Mutating a minibinder against cell division protein ZapA

The target was cell division protein ZapA from a Bacteroidota bacterium.

Target sequence: MKDKLSIKVSIAGRIYPVTIERSEEENVRKAVKAINEKVSDYEKNFDIKDRQDLLAMASLNFASKSVELEHSSHKDERSILDRLEKADKLISAELGR

Starting binder sequence: SIEELKEEILKAYKKVMKRILEKQIEKADPERKRLLEKFKREIEEVKNLDELQEVIEEMAKAN

This is the structural model for those sequences.
């Protein structure tokens, strides 16, 4: 069933206790790892030392990827809706004769 | 709209990068300052997130 876990995660060098569903633990740990890897990339490649700046850059990177993924999903949805709308118009024209 | 979100993300990204570059420019010697000013201008000119990523990669190579 749904079990809760209390874990500690490190983000940009600061520890945060979080309570999560047991089923979510692997995904949460992967997400934290991805954040810390991006923070490390910016720190090394741009010589950025301010933690707030590093987190802002990492956040903007993931936000931009998230919006791009949602945009692709909306294009697929629109294509499906367009096909359904065309079929509906064709059916309506035949019946309205 | 997603396009409005992309635009707001681009604006925020540019503001953060401009602030970071301005702090680095204050501490840079003249040769480094010229390079950082070039990147600052390039960031202002990007029109979308793909172009921004290209400038970010260029900056990383120059570091």
């Amino acid at each position: 069933m749904k079990d809760k876990l209390s874990i500690k995660v490190s983000i940009a060098g600061r520890i945060y206790p979080v309570t999560i569903e047991r089923s979510e633990e692997e995904n949460v740990r992967k997400a934290v790892k991805a954040i810390n890897e991006k923070v490390s990339d910016y720190e090394k490649n741009f010589d950025i030392k301010d933690r707030q700046d590093l987190l802002a850059m990492a956040s903007l990177n993931f936000a931009s990827k998230s919006v791009e993924l949602e945009h692709s999903s909306h294009k697929d949805e629109r294509s499906i809706l367009d096909r359904l709308e065309k079929a509906d118009k064709l059916i309506s024209a035949e019946l309205g004769r | 709209s997603i396009e409005e979100l992309k635009e707001e993300i681009l604006k925020a990204y540019k503001k953060v990068m401009k602030r970071i570059l301005e702090k680095q420019i204050e501490k840079a010697d003249p040769e480094r300052k010229r390079l950082l000013e070039k990147f600052k201008r390039e960031i202002e000119e990007v029109k979308n997130l793909d172009e921004l990523q290209e400038v970010i990669e260029e900056m990383a190579k120059a570091n």

All structures and changes in binding described here were predicted by computer, not measured.

1. Mutating Met59 to His, in the binder's third helix, gave a design predicted to bind more weakly. Methionine had rested against the target's Phe46, whereas histidine could not be placed reliably. A flexible, nonpolar side chain may suit that aromatic ring better than a more polar imidazole. The starting binder remained the parent sequence, the base for further mutation.

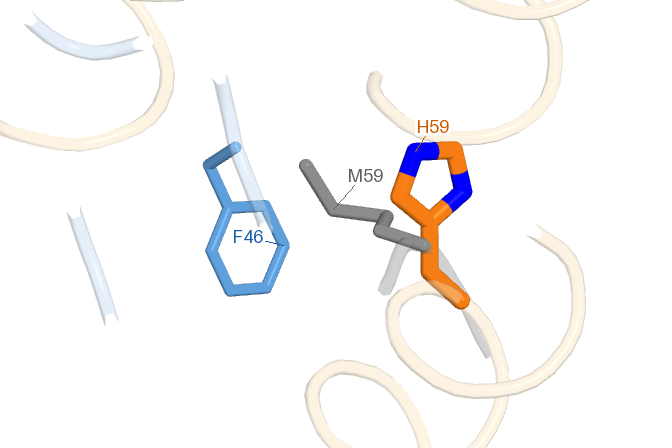
Binder Met59 to His beside target Phe46, with the old side chain in gray, the new one in orange and the target residue in blue. Throughout, dashed lines are the polar contacts of just the one model drawn; the discussion ignores those that don't recur across predictions.

2. With Ile2 changed to Tyr, in the first helix, the binder was predicted to bind more tightly. Isoleucine had touched the target's Glu70 and His71. Tyrosine kept His71, traded Glu70 for Val67 and Glu68, and formed a hydrogen bond to Glu68. Its broad ring and polar tip probably outweighed a lost contact between binder Lys6 and target Val67. Tyr2 entered the parent sequence.

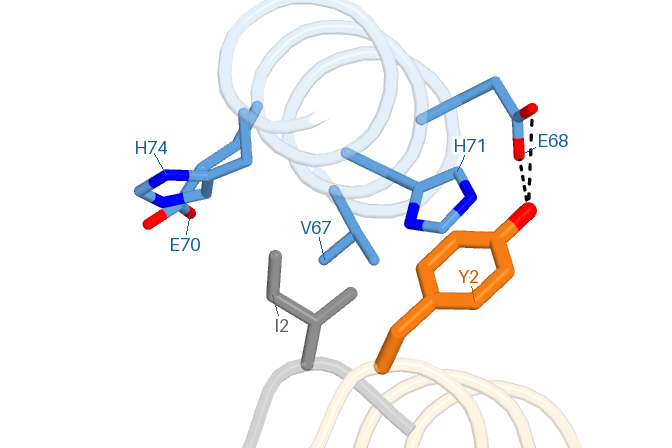
Binder Ile2 to Tyr, with target Val67, Glu68, Glu70 and His71.

3. Tyr2 to Val weakened predicted binding. Valine only grazed the target's Val67 and Glu70, giving up the hydrogen bond to Glu68 and the contact with His71. Binder Lys6 regained target Val67, but binder Leu5 lost it. Valine appeared too short to cover this patch, and tyrosine stayed.

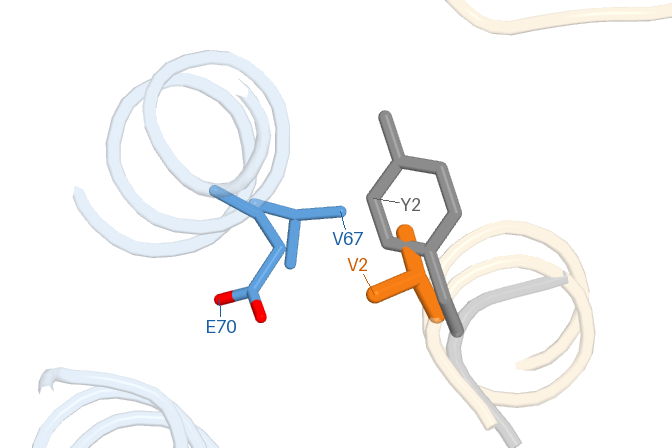
Binder Tyr2 to Val near target Val67 and Glu70, with the earlier binder superimposed on the new pose.

4. Tyr13 to Phe, in the first helix, left predicted binding essentially unchanged. Removing the hydroxyl removed a hydrogen bond to the target's Tyr42, but the ring still lay against Met57 and Leu60 and also met Asn61. This suggested that the ring mattered more than the hydrogen bond. The mutation was not carried forward.

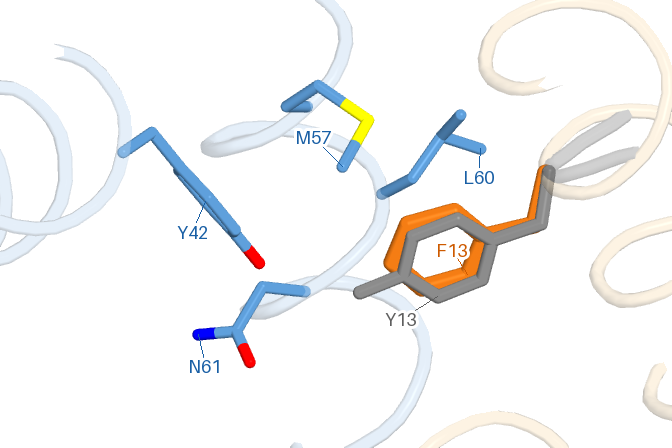
Binder Tyr13 to Phe, with target Tyr42, Met57, Leu60 and Asn61.

5. The design carrying Asn63 to Trp, at the binder's C terminus, was predicted to bind more weakly. Asparagine had hydrogen-bonded to the backbone of target Lys44 and Asn45 while nestling against Asn45. The modelled position of tryptophan was uncertain, but a bulky indole would be unlikely to reproduce the bonds of a small amide. The parent sequence kept Asn63.

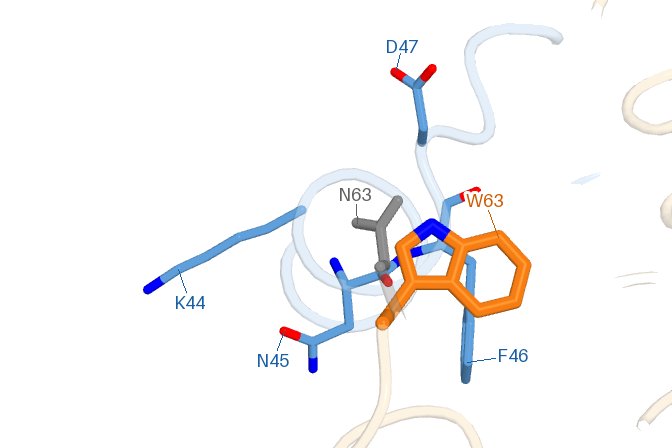
Binder Asn63 to Trp, with target Lys44, Asn45, Phe46 and Asp47.

6. Changing Tyr13 to Ile made predicted binding much weaker. Tyrosine had bonded to the target's Tyr42 and covered Met57 and Leu60, and there was no dependable placement of isoleucine to compare with it. Since phenylalanine had been tolerated, nonpolar character alone seemed insufficient, and a short, branched side chain was probably a poor substitute for a flat ring. The mutation was discarded.

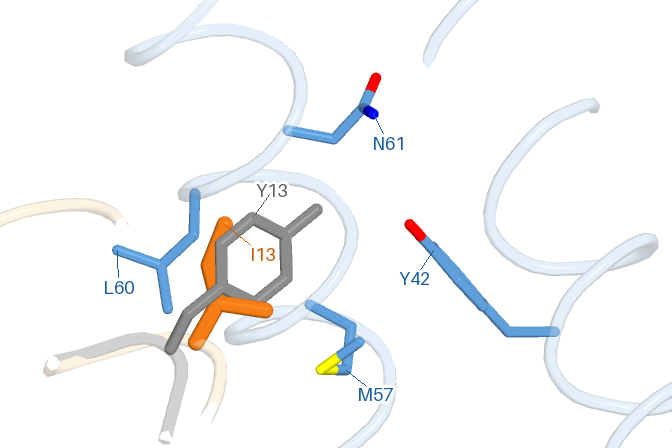
Binder Tyr13 to Ile, with target Tyr42, Met57, Leu60 and Asn61.

7. Tyr13 to Gln yielded a binder expected to bind more weakly. Glutamine kept the target's Leu60 but lost Met57 and the bond to Tyr42. Elsewhere, binder Ala12 and Met17 picked up target Leu60 and Phe46, respectively, while binder Tyr2, Ile9 and Asn63 lost their packing against target Glu68, Ala63 and Asn45. Replacing the ring with a slender polar chain may have shifted the fit along the whole interface. The parent sequence was unchanged.

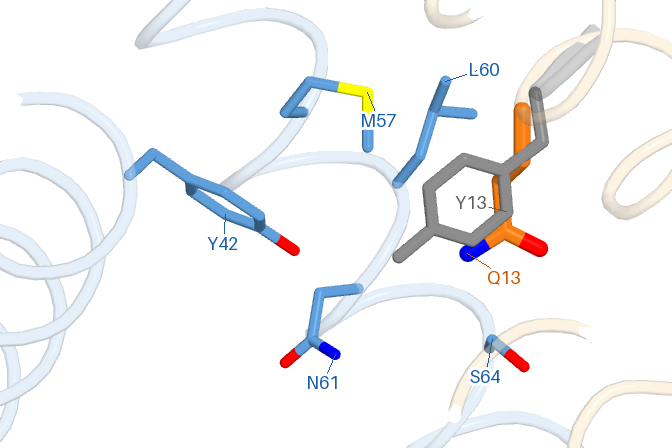
Binder Tyr13 to Gln, with target Tyr42, Met57, Leu60, Asn61 and Ser64.

8. When Tyr13 was mutated to Trp, the design was predicted to bind much more tightly. Tryptophan gave up the hydrogen bond to the target's Tyr42 and lay across Met57, Leu60 and Asn61. Phenylalanine had touched the same residues without benefit, so the contacts alone did not explain the gain. The larger indole plausibly covered this stretch of target helix more completely. Trp13 joined Tyr2 in the parent sequence.

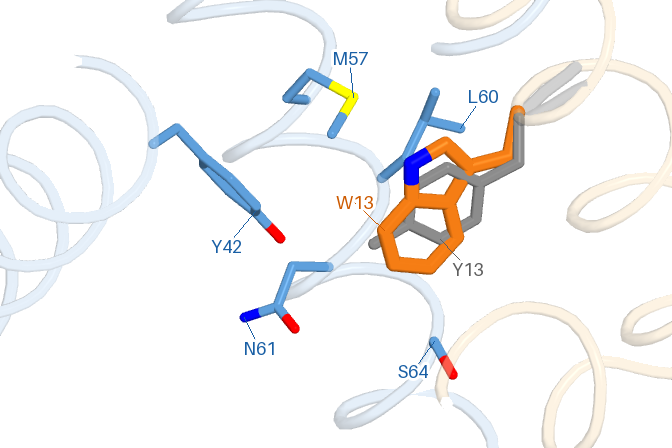
Binder Tyr13 to Trp near target Tyr42, Met57, Leu60 and Asn61, with the earlier binder superimposed on the new pose.

9. Tyr2 to Val, now made alongside Trp13, was predicted to weaken binding. Valine sat against the target's Glu70 and His71, and binder Lys6 gained a contact with target Val67. These apparently did not replace tyrosine's hold on Val67 and Glu68, even with tryptophan further along the binder's helix. Tyr2 was retained.

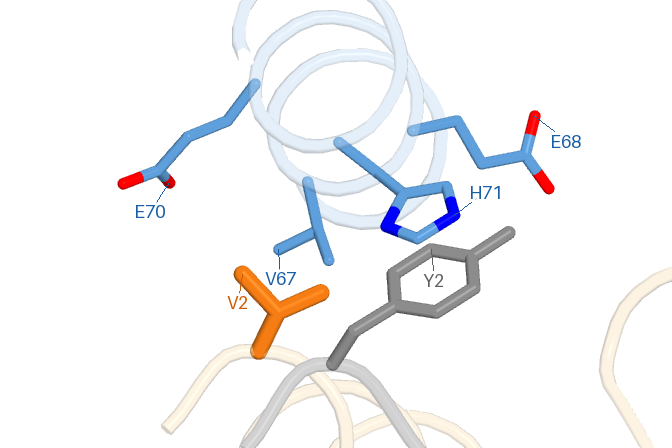
Binder Tyr2 to Val, with target Val67, Glu68, Glu70 and His71.

10. Tyr2 to Leu produced a design predicted to bind far more weakly. Like valine, leucine met the target's Glu70 and His71 and left Val67 to binder Lys6. None of the aliphatic residues tried here could hydrogen-bond to target Glu68, which may explain the preference for tyrosine, though not why leucine cost so much. The parent sequence stood.

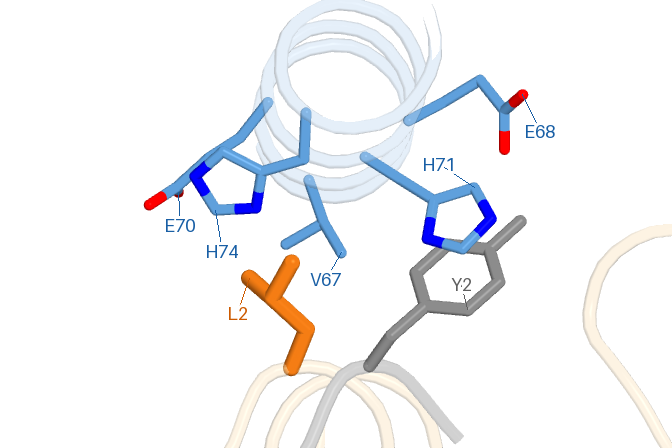
Binder Tyr2 to Leu, with target Val67, Glu68, Glu70 and His71.

11. Predicted binding was about the same after mutating Gln53 to Ser in the third helix. Glutamine had only brushed the target's Asn61, and serine made no lasting contact with the target. There was probably little to lose by shortening this side chain, and the mutation was not adopted.

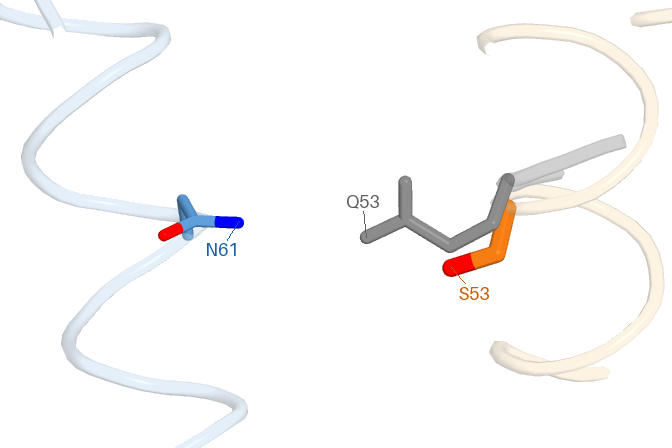
Binder Gln53 to Ser, with target Asn61.

12. The design with Ile20 changed to Lys, in the first helix, was predicted to bind much more weakly. Isoleucine had fitted against the target's Ile48, Asp53 and Met57, while lysine's position was left unresolved. Although Asp53 offered an opposite charge, the other neighbors were nonpolar, and burying a charged group among them would probably be costly. Ile20 stayed.

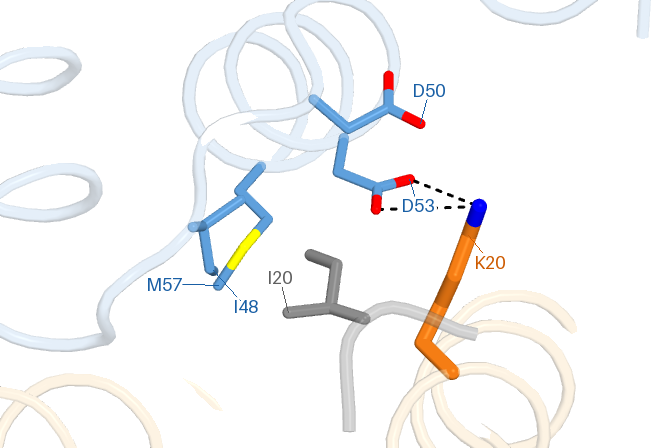
Binder Ile20 to Lys, with target Ile48, Asp50, Asp53 and Met57.

13. Shortening Ile9 to Val, in the first helix, led to weaker predicted binding. Isoleucine had spanned the target's Ala63, Ser64 and Val67, but valine reached only Ser64. A new contact between binder Lys6 and target Val67 did not make up the difference. Isoleucine's extra carbon seemed necessary to bridge neighboring turns of the target helix, and Ile9 was kept.

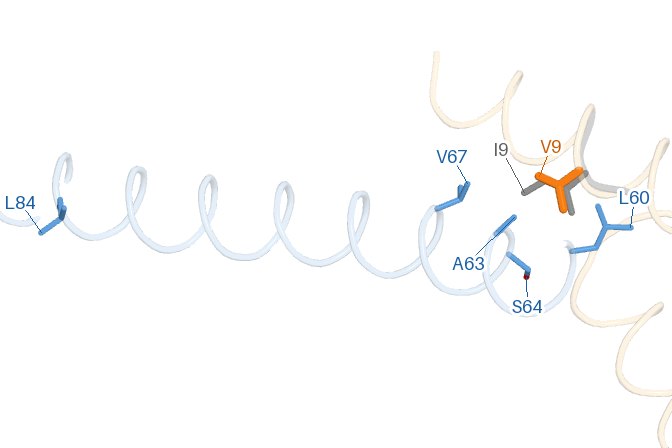
Binder Ile9 to Val, with target Leu60, Ala63, Ser64 and Val67.

14. Ile56 to Glu, in the third helix, made no appreciable difference to predicted binding. Glutamate preserved isoleucine's contact with the target's Phe46 and added both packing and a hydrogen bond with Tyr42. The cost of drawing a carboxylate out of water may have cancelled those gains. The parent sequence kept Ile56.

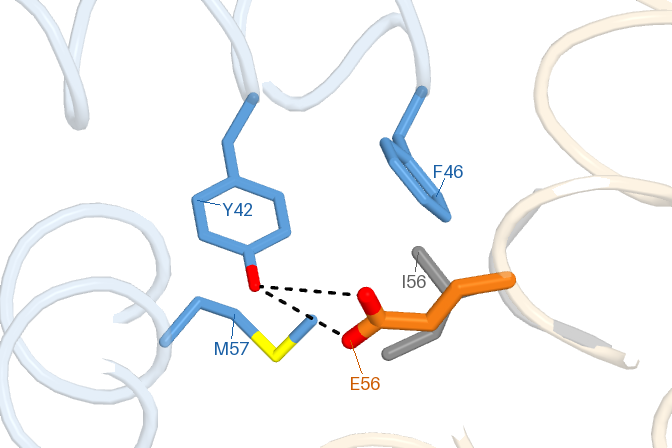
Binder Ile56 to Glu, with target Tyr42, Phe46 and Met57.

15. Met59 to Phe sharply weakened predicted binding. Methionine had leaned on the target's Phe46, but the new ring could not be modelled with any certainty. Together with the histidine design, this suggested that the site accommodated a flexible chain more readily than a rigid ring, whether polar or not. Met59 remained.

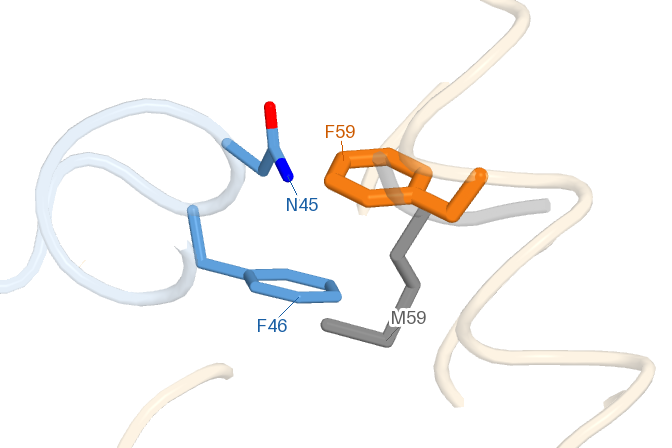
Binder Met59 to Phe, with target Asn45 and Phe46.

16. With Ala12 mutated to Ser, in the first helix, the design was predicted to bind about as tightly as the parent sequence. Both side chains made only glancing contact with the target's Leu60, so the added hydroxyl presumably had little to engage or disturb. Alanine was left in place.

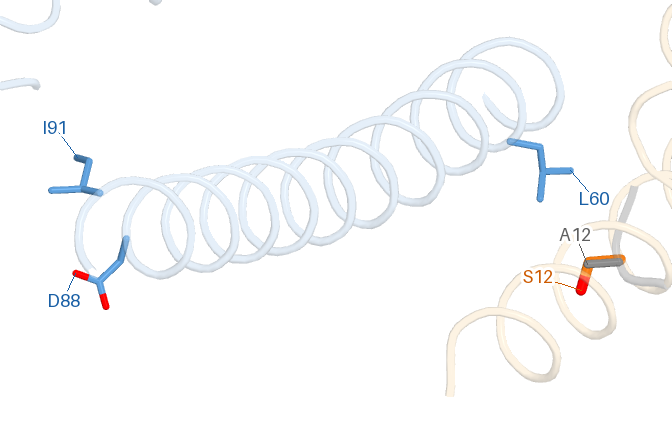
Binder Ala12 to Ser, with target Leu60, Asp88 and Ile91.

17. Leu5 to Lys, in the first helix, gave a design predicted to bind more tightly. Lysine preserved leucine's contact with the target's Val67 and added a salt bridge to Glu70. Its hydrocarbon stem could evidently stand in for leucine while its charged tip reached the acid, an arrangement that the largely nonpolar surroundings of binder position 20 may not have allowed. Lys5 was added to the parent sequence.

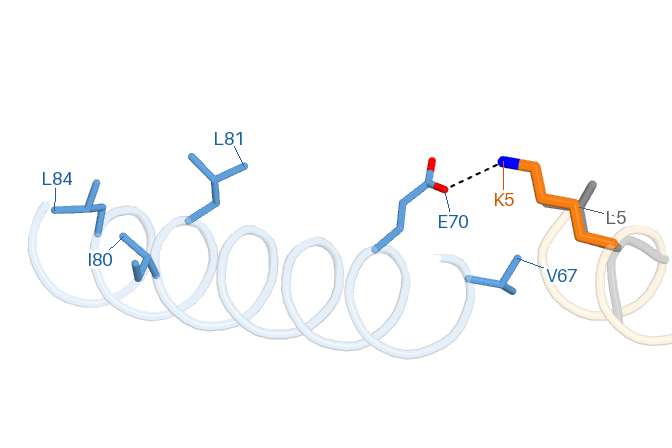
Binder Leu5 to Lys, with target Val67, Glu70, Ile80, Leu81 and Leu84.

18. After Trp13 was changed to Met, the binder was expected to bind more weakly. In the current parent sequence, tryptophan lay against the target's Leu60 and Asn61. Methionine held only Leu60, which binder Ala12 now also touched. The loss fitted the idea that this site favored a broad aromatic face, and Trp13 was retained.

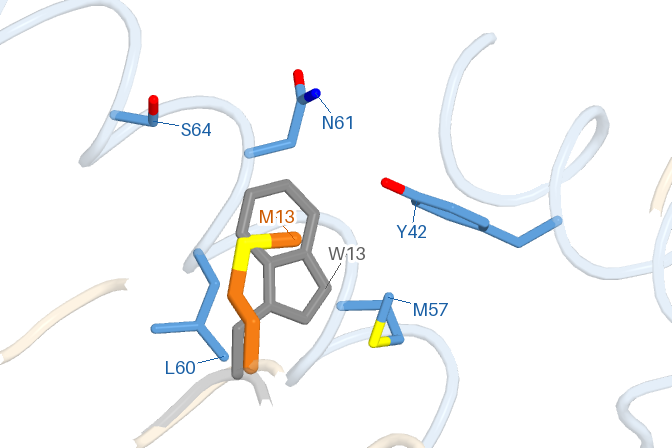
Binder Trp13 to Met, with target Tyr42, Met57, Leu60, Asn61 and Ser64.

The best design overall was design 17, which combined Ile2 to Tyr, Leu5 to Lys and Tyr13 to Trp. It was predicted to bind much more tightly than the starting binder, and its interface was modelled with confidence.

Final binder sequence: SYEEKKEEILKAWKKVMKRILEKQIEKADPERKRLLEKFKREIEEVKNLDELQEVIEEMAKAN

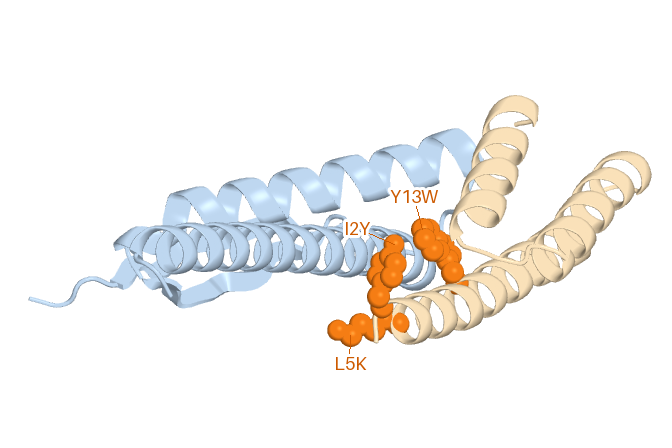
The final complex, with ZapA in pale blue, the binder in pale orange and the mutated side chains Tyr2, Lys5 and Trp13 as orange spheres.

Against this target, the predictions favored a binder whose first helix laid a nonpolar stripe along target Ala56 through Val67. The largest gain came from tryptophan at binder position 13, over target Leu60 and Asn61. On either side, the predictions preferred the reach of isoleucine at binder position 9 and its nonpolar bulk at position 20. Near the binder's N terminus, they favored side chains that combined packing against target Val67 with a polar bond, namely Tyr2 to target Glu68 and Lys5 to target Glu70.

Around target Asn45 and Phe46, the preferred binder residues were a flexible methionine at position 59 and a small, backbone-bonding asparagine at position 63. Binder position 56 accepted either isoleucine or glutamate, and serine at the peripheral positions 12 and 53 changed little. Binder Val16, Met17 and Ala60 supplied further packing, Lys23 formed salt bridges with target Asp50 and Asp53, and binder Gln24 bonded to the target backbone, although none of these was tested by mutation.

The predictions argued against removing the aromatic rings at binder positions 2 and 13, shortening Ile9, putting lysine at position 20, or introducing a ring at position 59 or tryptophan at position 63.